The target is a nucleotidyltransferase domain-containing protein from Paenibacillus.

Target sequence: MSIEESIIRQLSSHTYFNCEKLFIRGSYAFNLQNQYSDFDILVVSDDFIDLDIVTRKRILLKSLGENVEIKVDAICLSQKEYSYIFKISTDDSLNELKEVSL

Starting antibody Fv, numbered sequentially along each chain: VH: QVQLVQSGAEVKKPGSSVKVSCKASGGTSEDLVISWVRQAPGQGLEWMGWILIYYGFPNYAQKFQGRVIITADESSNTAYMELNSLKSEDTAVYYCAKVEYEVEDDPDGPVTSYLDIWGQGTMVTVSS VL: DIVLTQTPLSLPVSLGDQASISCRSSQSLLDSDGNNLLHWYLQKPGQSPKLLIYKASNRASGVPDRFSGSGSGTDFTLKISRVEAEDLGVYFCSQSLQALVFTFGAGTKLELK

The two are predicted to dock like this:
């Protein structure tokens, strides 16, 4: 089972938060990873509203559990933050995100 | 008023990497965007990308996709620009600058922006 | 890609002269609100660039009245009514029509005759 498939499985359970959108970024989005590459993701959920960045990442990591054996770097956004950030981002930068079906 | 202080000059060999820091102070906020711009000796200005520091979300100029990595440490209000696989053509002064931008209530409305506060610059020399 | 063409590339002046610098864009820089997303920066010798004019005609804080920007769409002009020694350096125009994407003209060096 791939790291991507493991993350999808863990986040689709919605055990600790309702994962509304998942994107893969960085080397894994382009199949440029090696054994030392971090797995970079962007996650959208309104369960993050009113939570600081540290708390959001803690909830995300708890949801992934010990079943994901690689370091995961996450950007955790609410729907409003996602819309805002995407409005100010370039098309080229958004095209580097690989949206994943949950 | 925001102030930007960059790390010191660096001398690098071709094929190596460089990581320049830019620390923001004086009235920073969750919407702080830091842009990176370089200037080769005797040349013009070239935009490289930006980062929204609080969220750690970067944007890259197409020319630098795959070679530049822009990151942030929100606890210290510091942005970093790492340029990989250095060539002699990468010899330049690297500037960080604060993006001033306005986003209108209309979700389809335009975004206006410009670079209002600049760091002091970091000279990176790539030579064998 | 939006290309900005500055003329002249070098502008020799005497102190007290009027100076005029042109920036032409390959595409209109008007946004849907009618703002011209063209900006001017001055880089003095040995210094970082500094914002002079934003959105074609608005002077940045602390910029003297002798600087004025004008133009719309594709043709823009920066004027200095009476050049002072502190005005010497390289002037860059810049556009940001696509949100936080920036491109720059090649620069115009304002220098003493």

Nothing here was measured: every structure and every effect on binding is a computed prediction.

## Mutant 1: CDR-H3 and CDR-L1

With heavy P107→L + light L37→M in place, the target is predicted to be engaged far worse than by the starting design. Heavy P107 only grazes target K87, and light L37 has no stable contact. The mutant yields no reliable pose, so the contacts cannot explain the loss.

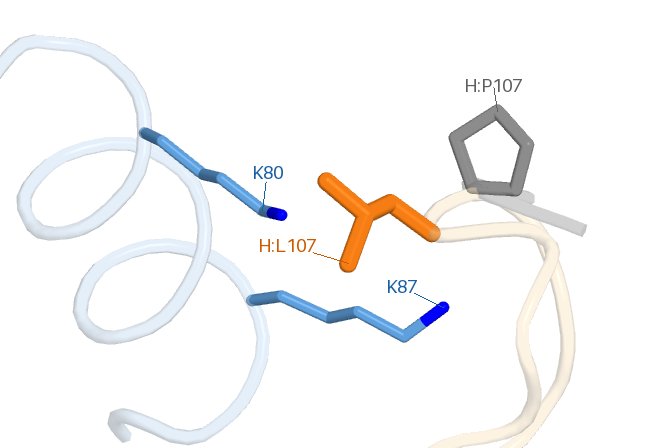
Heavy P107→L near target K80 and K87, with the old side chain gray, the new one orange and target residues blue. Dashes in these pictures mark polar contacts in a single prediction; only those that persist from model to model count as bonds in the text.

## Mutant 2: CDR-H2 and CDR-H3

Once heavy F57→S + V111→W is introduced, the antibody becomes a far weaker predicted binder. Heavy F57 sits against target L42, I75, I85 and L97, and heavy V111 against target K87 and I88. The mutant has no convincing placement. Serine could leave that hydrophobic cluster unfilled, tryptophan could crowd its neighbors, or both.

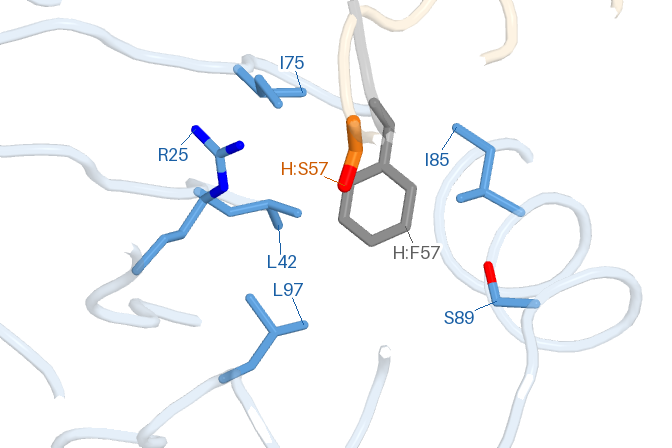
Heavy F57→S laid onto the earlier pose, with target L42, I75, I85 and L97.

## Mutant 3: CDR-H2

Heavy F57→Y is predicted to be strongly unfavorable for binding, and again no dependable pose emerges. Only a hydroxyl is added, which suggests that the hydrophobic site around the phenylalanine lacks either the room or a partner for it.

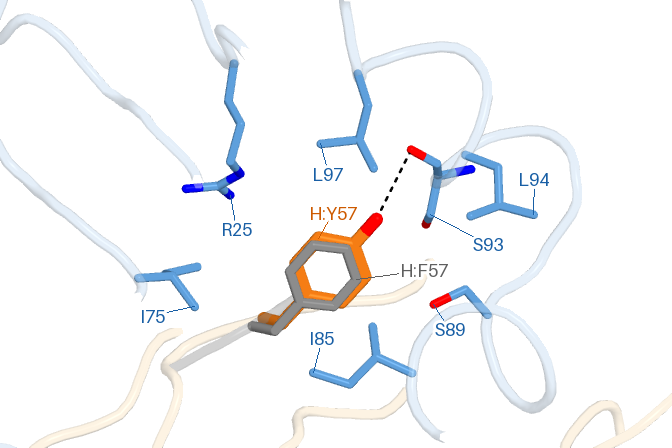
Heavy F57→Y among target I75, I85, L94 and L97.

## Mutant 4: CDR-H1 and CDR-H3

Relative to the starting design, heavy D31→R + Y101→H makes the antibody a better predicted binder. Arginine lies against target Y84, which the aspartate hardly reached, while histidine keeps the tyrosine's hydrogen bond and packing there. Heavy L52 also gains contact with target Y84. Fuller enclosure of that ring may outweigh heavy E30 approaching the like-charged target E81, and heavy W50 losing target S89. Both mutations are carried forward, their contributions unresolved.

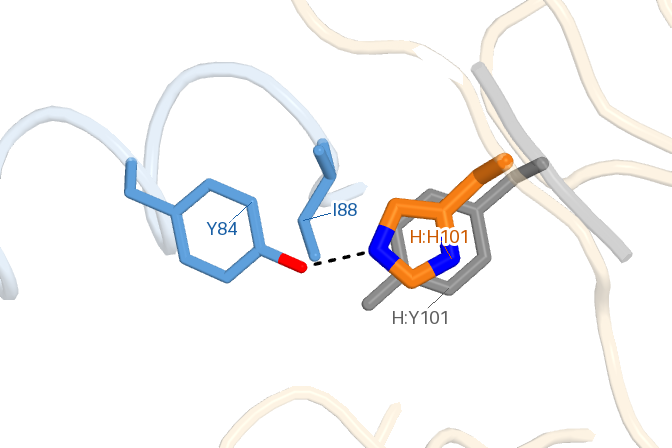
Heavy Y101→H beside target Y84 and I88.

## Mutant 5: CDR-L3

With light A99→S in place, the target is predicted to be engaged better than by the best design so far. Serine rests on target I88 as alanine did, and heavy W50 regains target S89. A small polar side chain may settle this edge of the interface, though it shows no new hydrogen bond here. The serine is kept.

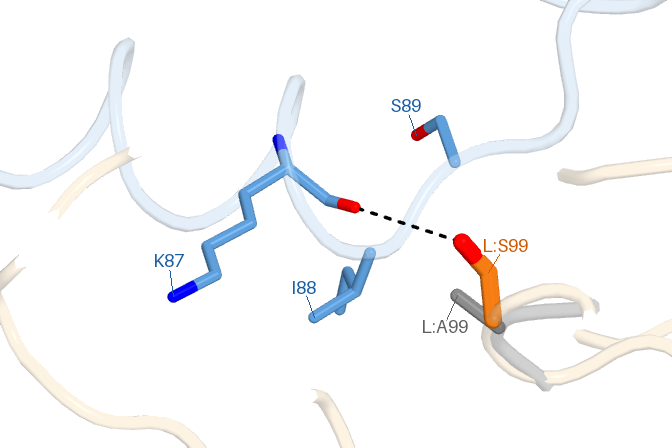
Light A99→S near target K87, I88 and S89.

## Mutant 6: CDR-H2

Once heavy N59→T is introduced, the antibody becomes a weaker predicted binder. The asparagine hydrogen-bonds to target S89, T90 and S93, including the T90 backbone. Threonine merely touches target S93, and the backbone bond from heavy Y60 to that serine goes too. The shorter, branched side chain probably cannot replace an amide that both donates and accepts across this polar patch.

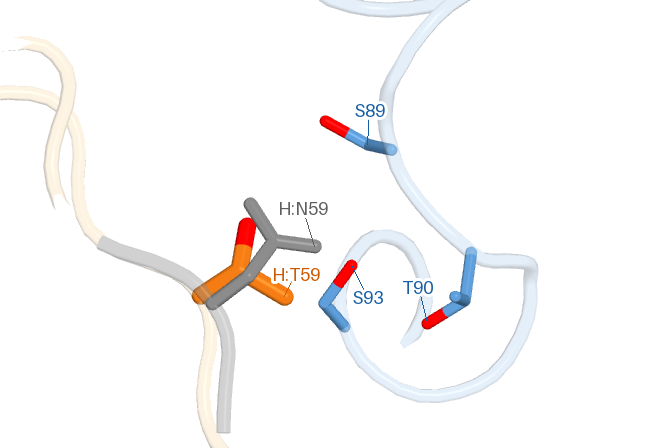
Heavy N59→T facing target S89, T90 and S93.

## Mutant 7: CDR-H2

Heavy L52→G + G56→I is computed to be very unfavorable for binding. Glycine gives up the leucine's packing on target Y84 and I85, while isoleucine only skims target I75, as its predecessor did. Heavy Y55 loses its hydrogen bond to target E81, and a new salt bridge from heavy E74 to target K57 does not compensate. Lost packing, a distorted loop or both could be responsible.

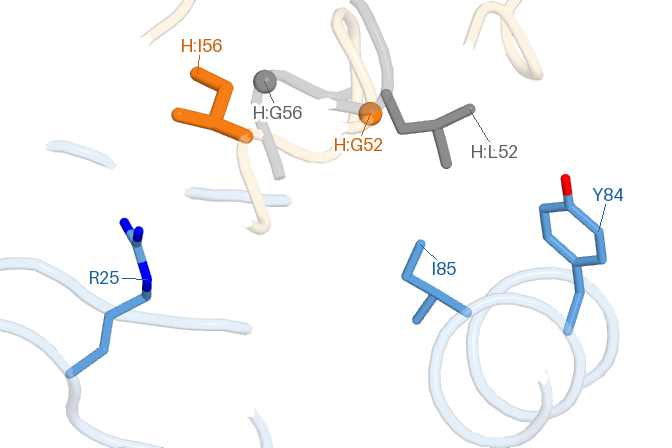
Heavy L52→G + G56→I with target R25, Y84 and I85.

## Mutant 8: CDR-H2 and CDR-H3

Relative to the best design so far, heavy F57→I + D106→W makes a much poorer predicted binder. Isoleucine loses all of the phenylalanine's hydrophobic partners and touches target S93 instead. Tryptophan trades the aspartate's backbone bond to target K87 for packing on target K80, S83 and Y84. The vacated hydrophobic site is the likelier culprit, although the pair does not isolate it.

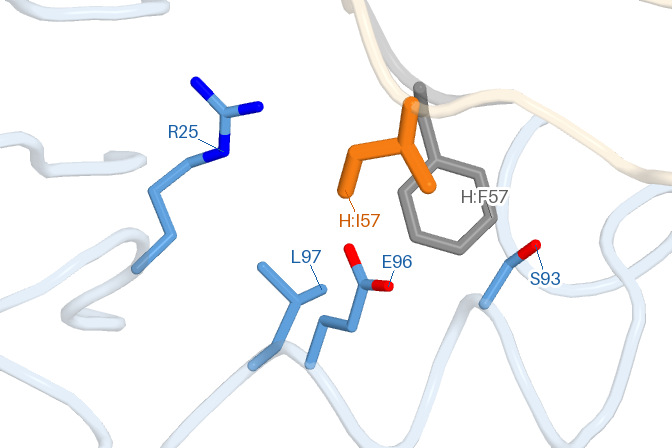
Heavy F57→I near target S93, E96 and L97, with the old binder laid onto the new pose.

## Mutant 9: CDR-H3 and CDR-L3

With heavy P107→Y + light S99→L in place, predicted engagement is far worse than for the best design so far. Tyrosine adds packing on target K80 and Y84 and a backbone bond to target K87, and leucine still touches target I88. However, heavy V103 loses target K87 and I88, and heavy E104 loses its backbone bond. Either larger side chain may be displacing CDR-H3.

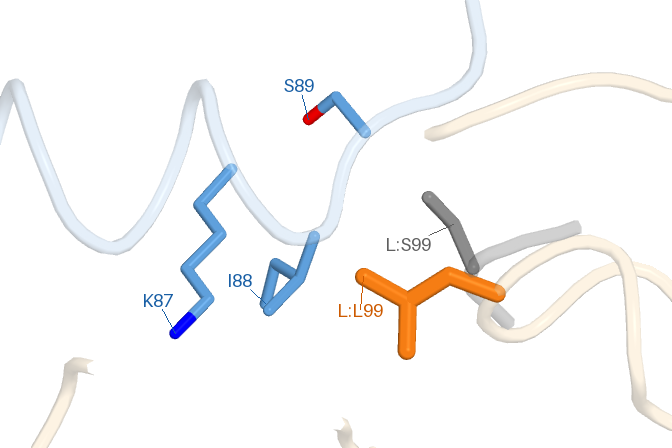
Light S99→L near target K87, I88 and S89.

## Mutant 10: CDR-H3

Once heavy H101→Y + D105→E is introduced, predicted binding becomes neither tighter nor weaker. Tyrosine meets target Y84 just as histidine does, and glutamate makes no lasting contact where aspartate brushed target K80. Heavy R31 and light S99 gain hydrogen bonds while some packing on target I88 is lost, perhaps an even trade. Neither mutation is kept.

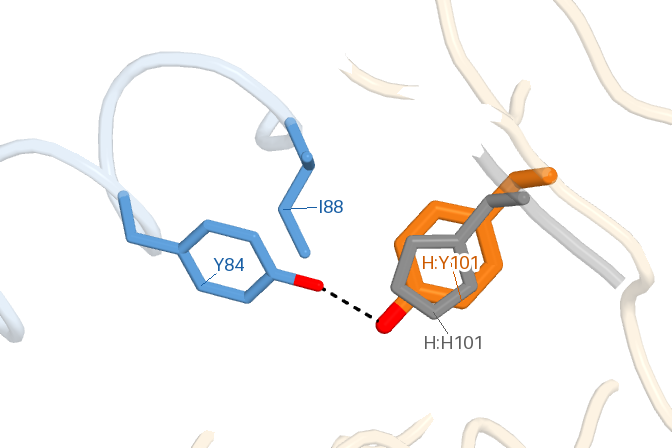
Heavy H101→Y beside target Y84 and I88.

## Mutant 11: CDR-H2

Heavy F57→M is predicted to be highly unfavorable for binding. Methionine holds target L42 and I85 but misses I75 and L97, and heavy V103 and light S99 slip off target I88. Hydrophobicity alone seems insufficient: the site apparently needs the breadth of a flat, nonpolar ring.

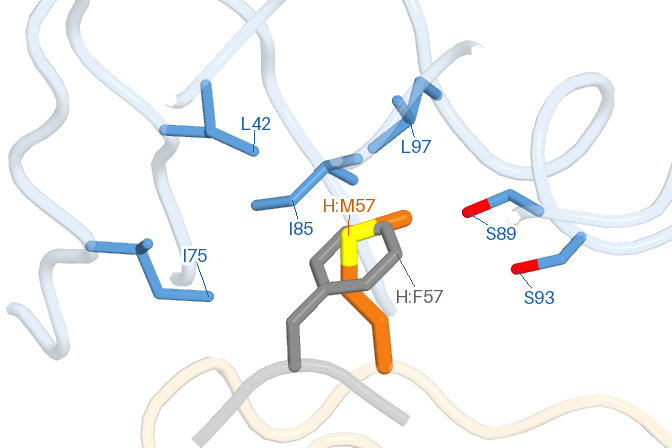
Heavy F57→M among target L42, I75, I85 and L97.

## Mutant 12: CDR-H3

Relative to the best design so far, heavy G109→D gives an equivalent predicted binder and is not retained. The hydrogen bond to target K87 uses the antibody's backbone, so aspartate preserves it without adding a salt bridge. Heavy Y60 loses its bond to target S93, evidently at little cost.

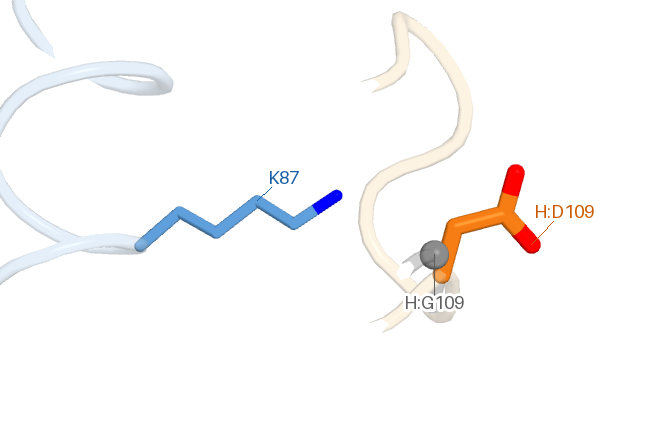
Heavy G109→D beside target K87.

## Mutant 13: CDR-H3

With heavy H101→Y + E104→D in place, the target is predicted to be engaged far worse than by the best design so far. Aspartate keeps the glutamate's backbone bond to target K87, but tyrosine moves from target Y84 to I88, and heavy N59 loses packing on target S93. Since this tyrosine was tolerated in mutant 10, the aspartate or the combination may be reshaping the loop.

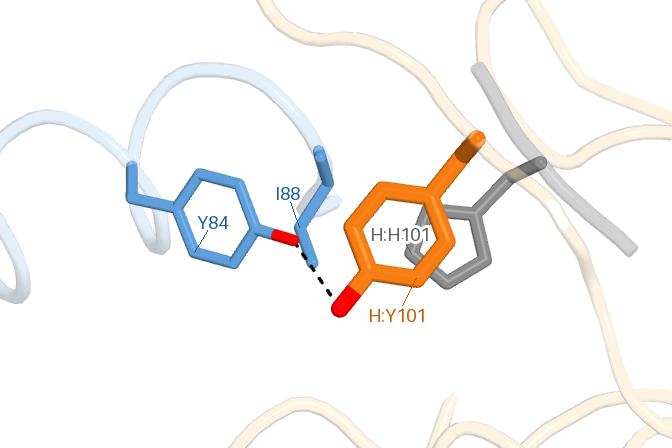
Heavy H101→Y near target Y84 and I88.

## Mutant 14: CDR-H3 and CDR-L3

Once heavy E104→L + light V101→F is introduced, predicted affinity stays about the same, and both are set aside. Leucine maintains the backbone bond to target K87, suggesting that the glutamate's charge is dispensable. Phenylalanine leans on target T90 as valine did, finding no new partner for its extra bulk.

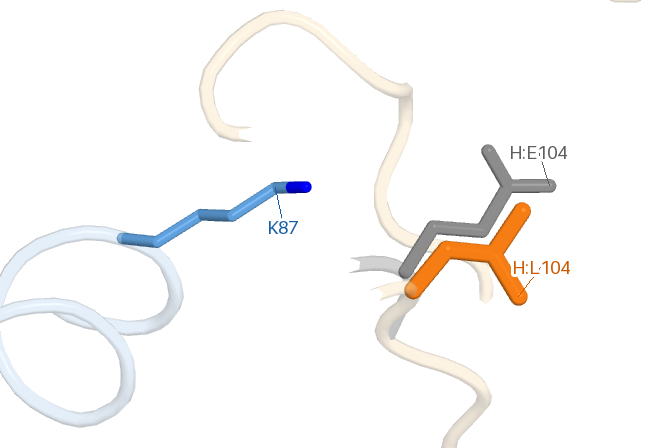
Heavy E104→L beside target K87.

## Mutant 15: CDR-H3

Heavy D105→E + P107→L is predicted to be favorable for binding, and both are carried forward. The longer glutamate forms a salt bridge with target K80. Leucine covers target S83 and Y84 and makes a backbone bond to target K87, plausibly using the amide hydrogen that proline lacks, while heavy E104 and D106 lose theirs. Light S99 now bonds to the target I88 backbone. Neither mutation brought a gain with other partners in mutants 1 and 10, so the benefit may depend on this pairing or the surrounding sequence.

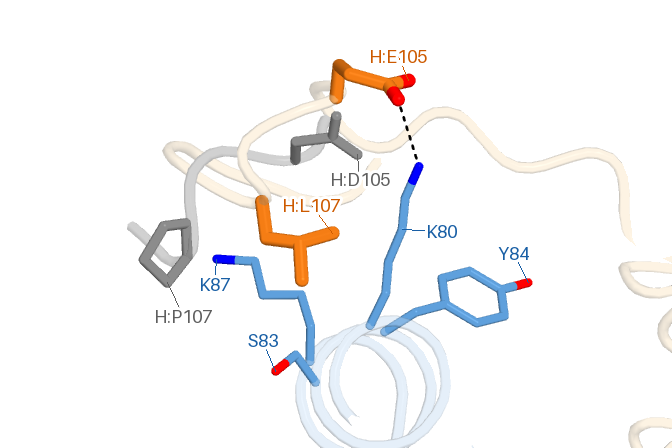
Heavy D105→E + P107→L with target K80, S83, Y84 and K87.

## Mutant 16: CDR-H3

Relative to the best design so far, heavy E102→R leaves an equivalent predicted binder and is not kept. Neither side chain makes sustained contact with the target, which probably explains why reversing the charge matters so little.

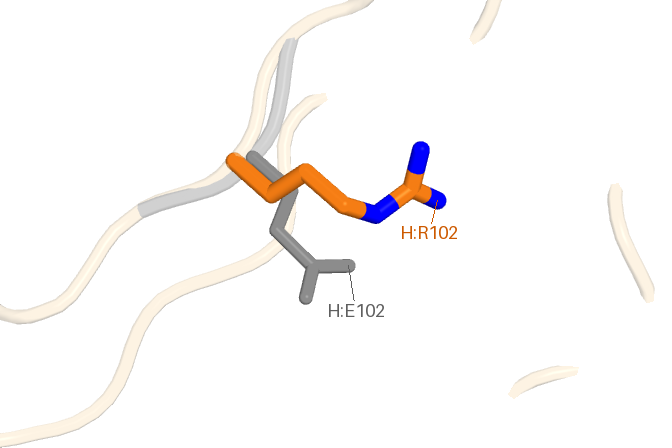
Heavy E102→R, with no target residue close enough to be drawn.

## The resulting design

The best design overall is mutant 15, carrying heavy D31→R + Y101→H + D105→E + P107→L + light A99→S. It has a confidently modelled interface and is predicted to bind far better than the starting antibody.

Final sequence: VH: QVQLVQSGAEVKKPGSSVKVSCKASGGTSERLVISWVRQAPGQGLEWMGWILIYYGFPNYAQKFQGRVIITADESSNTAYMELNSLKSEDTAVYYCAKVEHEVEEDLDGPVTSYLDIWGQGTMVTVSS VL: DIVLTQTPLSLPVSLGDQASISCRSSQSLLDSDGNNLLHWYLQKPGQSPKLLIYKASNRASGVPDRFSGSGSGTDFTLKISRVEAEDLGVYFCSQSLQSLVFTFGAGTKLELK

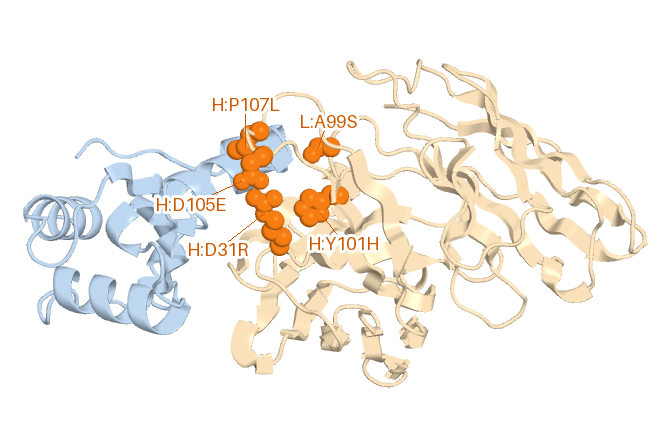
The final complex, with the target pale blue, the antibody pale orange and side chains that differ from the start as orange spheres.

## What the target wants

The predictions favor a CDR-H2 anchor: phenylalanine at heavy 57 against target L42, I75, I85 and L97, leucine at heavy 52 on target Y84 and I85, and asparagine at heavy 59 bonding to target S89, T90 and S93. Heavy W50 on target I88 and heavy Y55 on target E81 and I85 flank it, though neither was varied.

Around target Y84, the predictions favor arginine at heavy 31 together with a hydrogen-bonding ring at heavy 101. Glutamate at heavy 105 paired with leucine at heavy 107 extends the interface to target K80 and S83. Target K87 takes hydrogen bonds from the CDR-H3 backbone, and a small serine at light 99 suits target I88.

The changes to avoid are replacing heavy F57, even with tyrosine or methionine, and trading away the heavy N59 amide. Glycine at heavy 52, aspartate at heavy 104 and extra bulk at heavy 111 or light 99 are also suspect, though each was tested only in a pair. More contacts do not guarantee better predicted binding when they come at the expense of existing packing.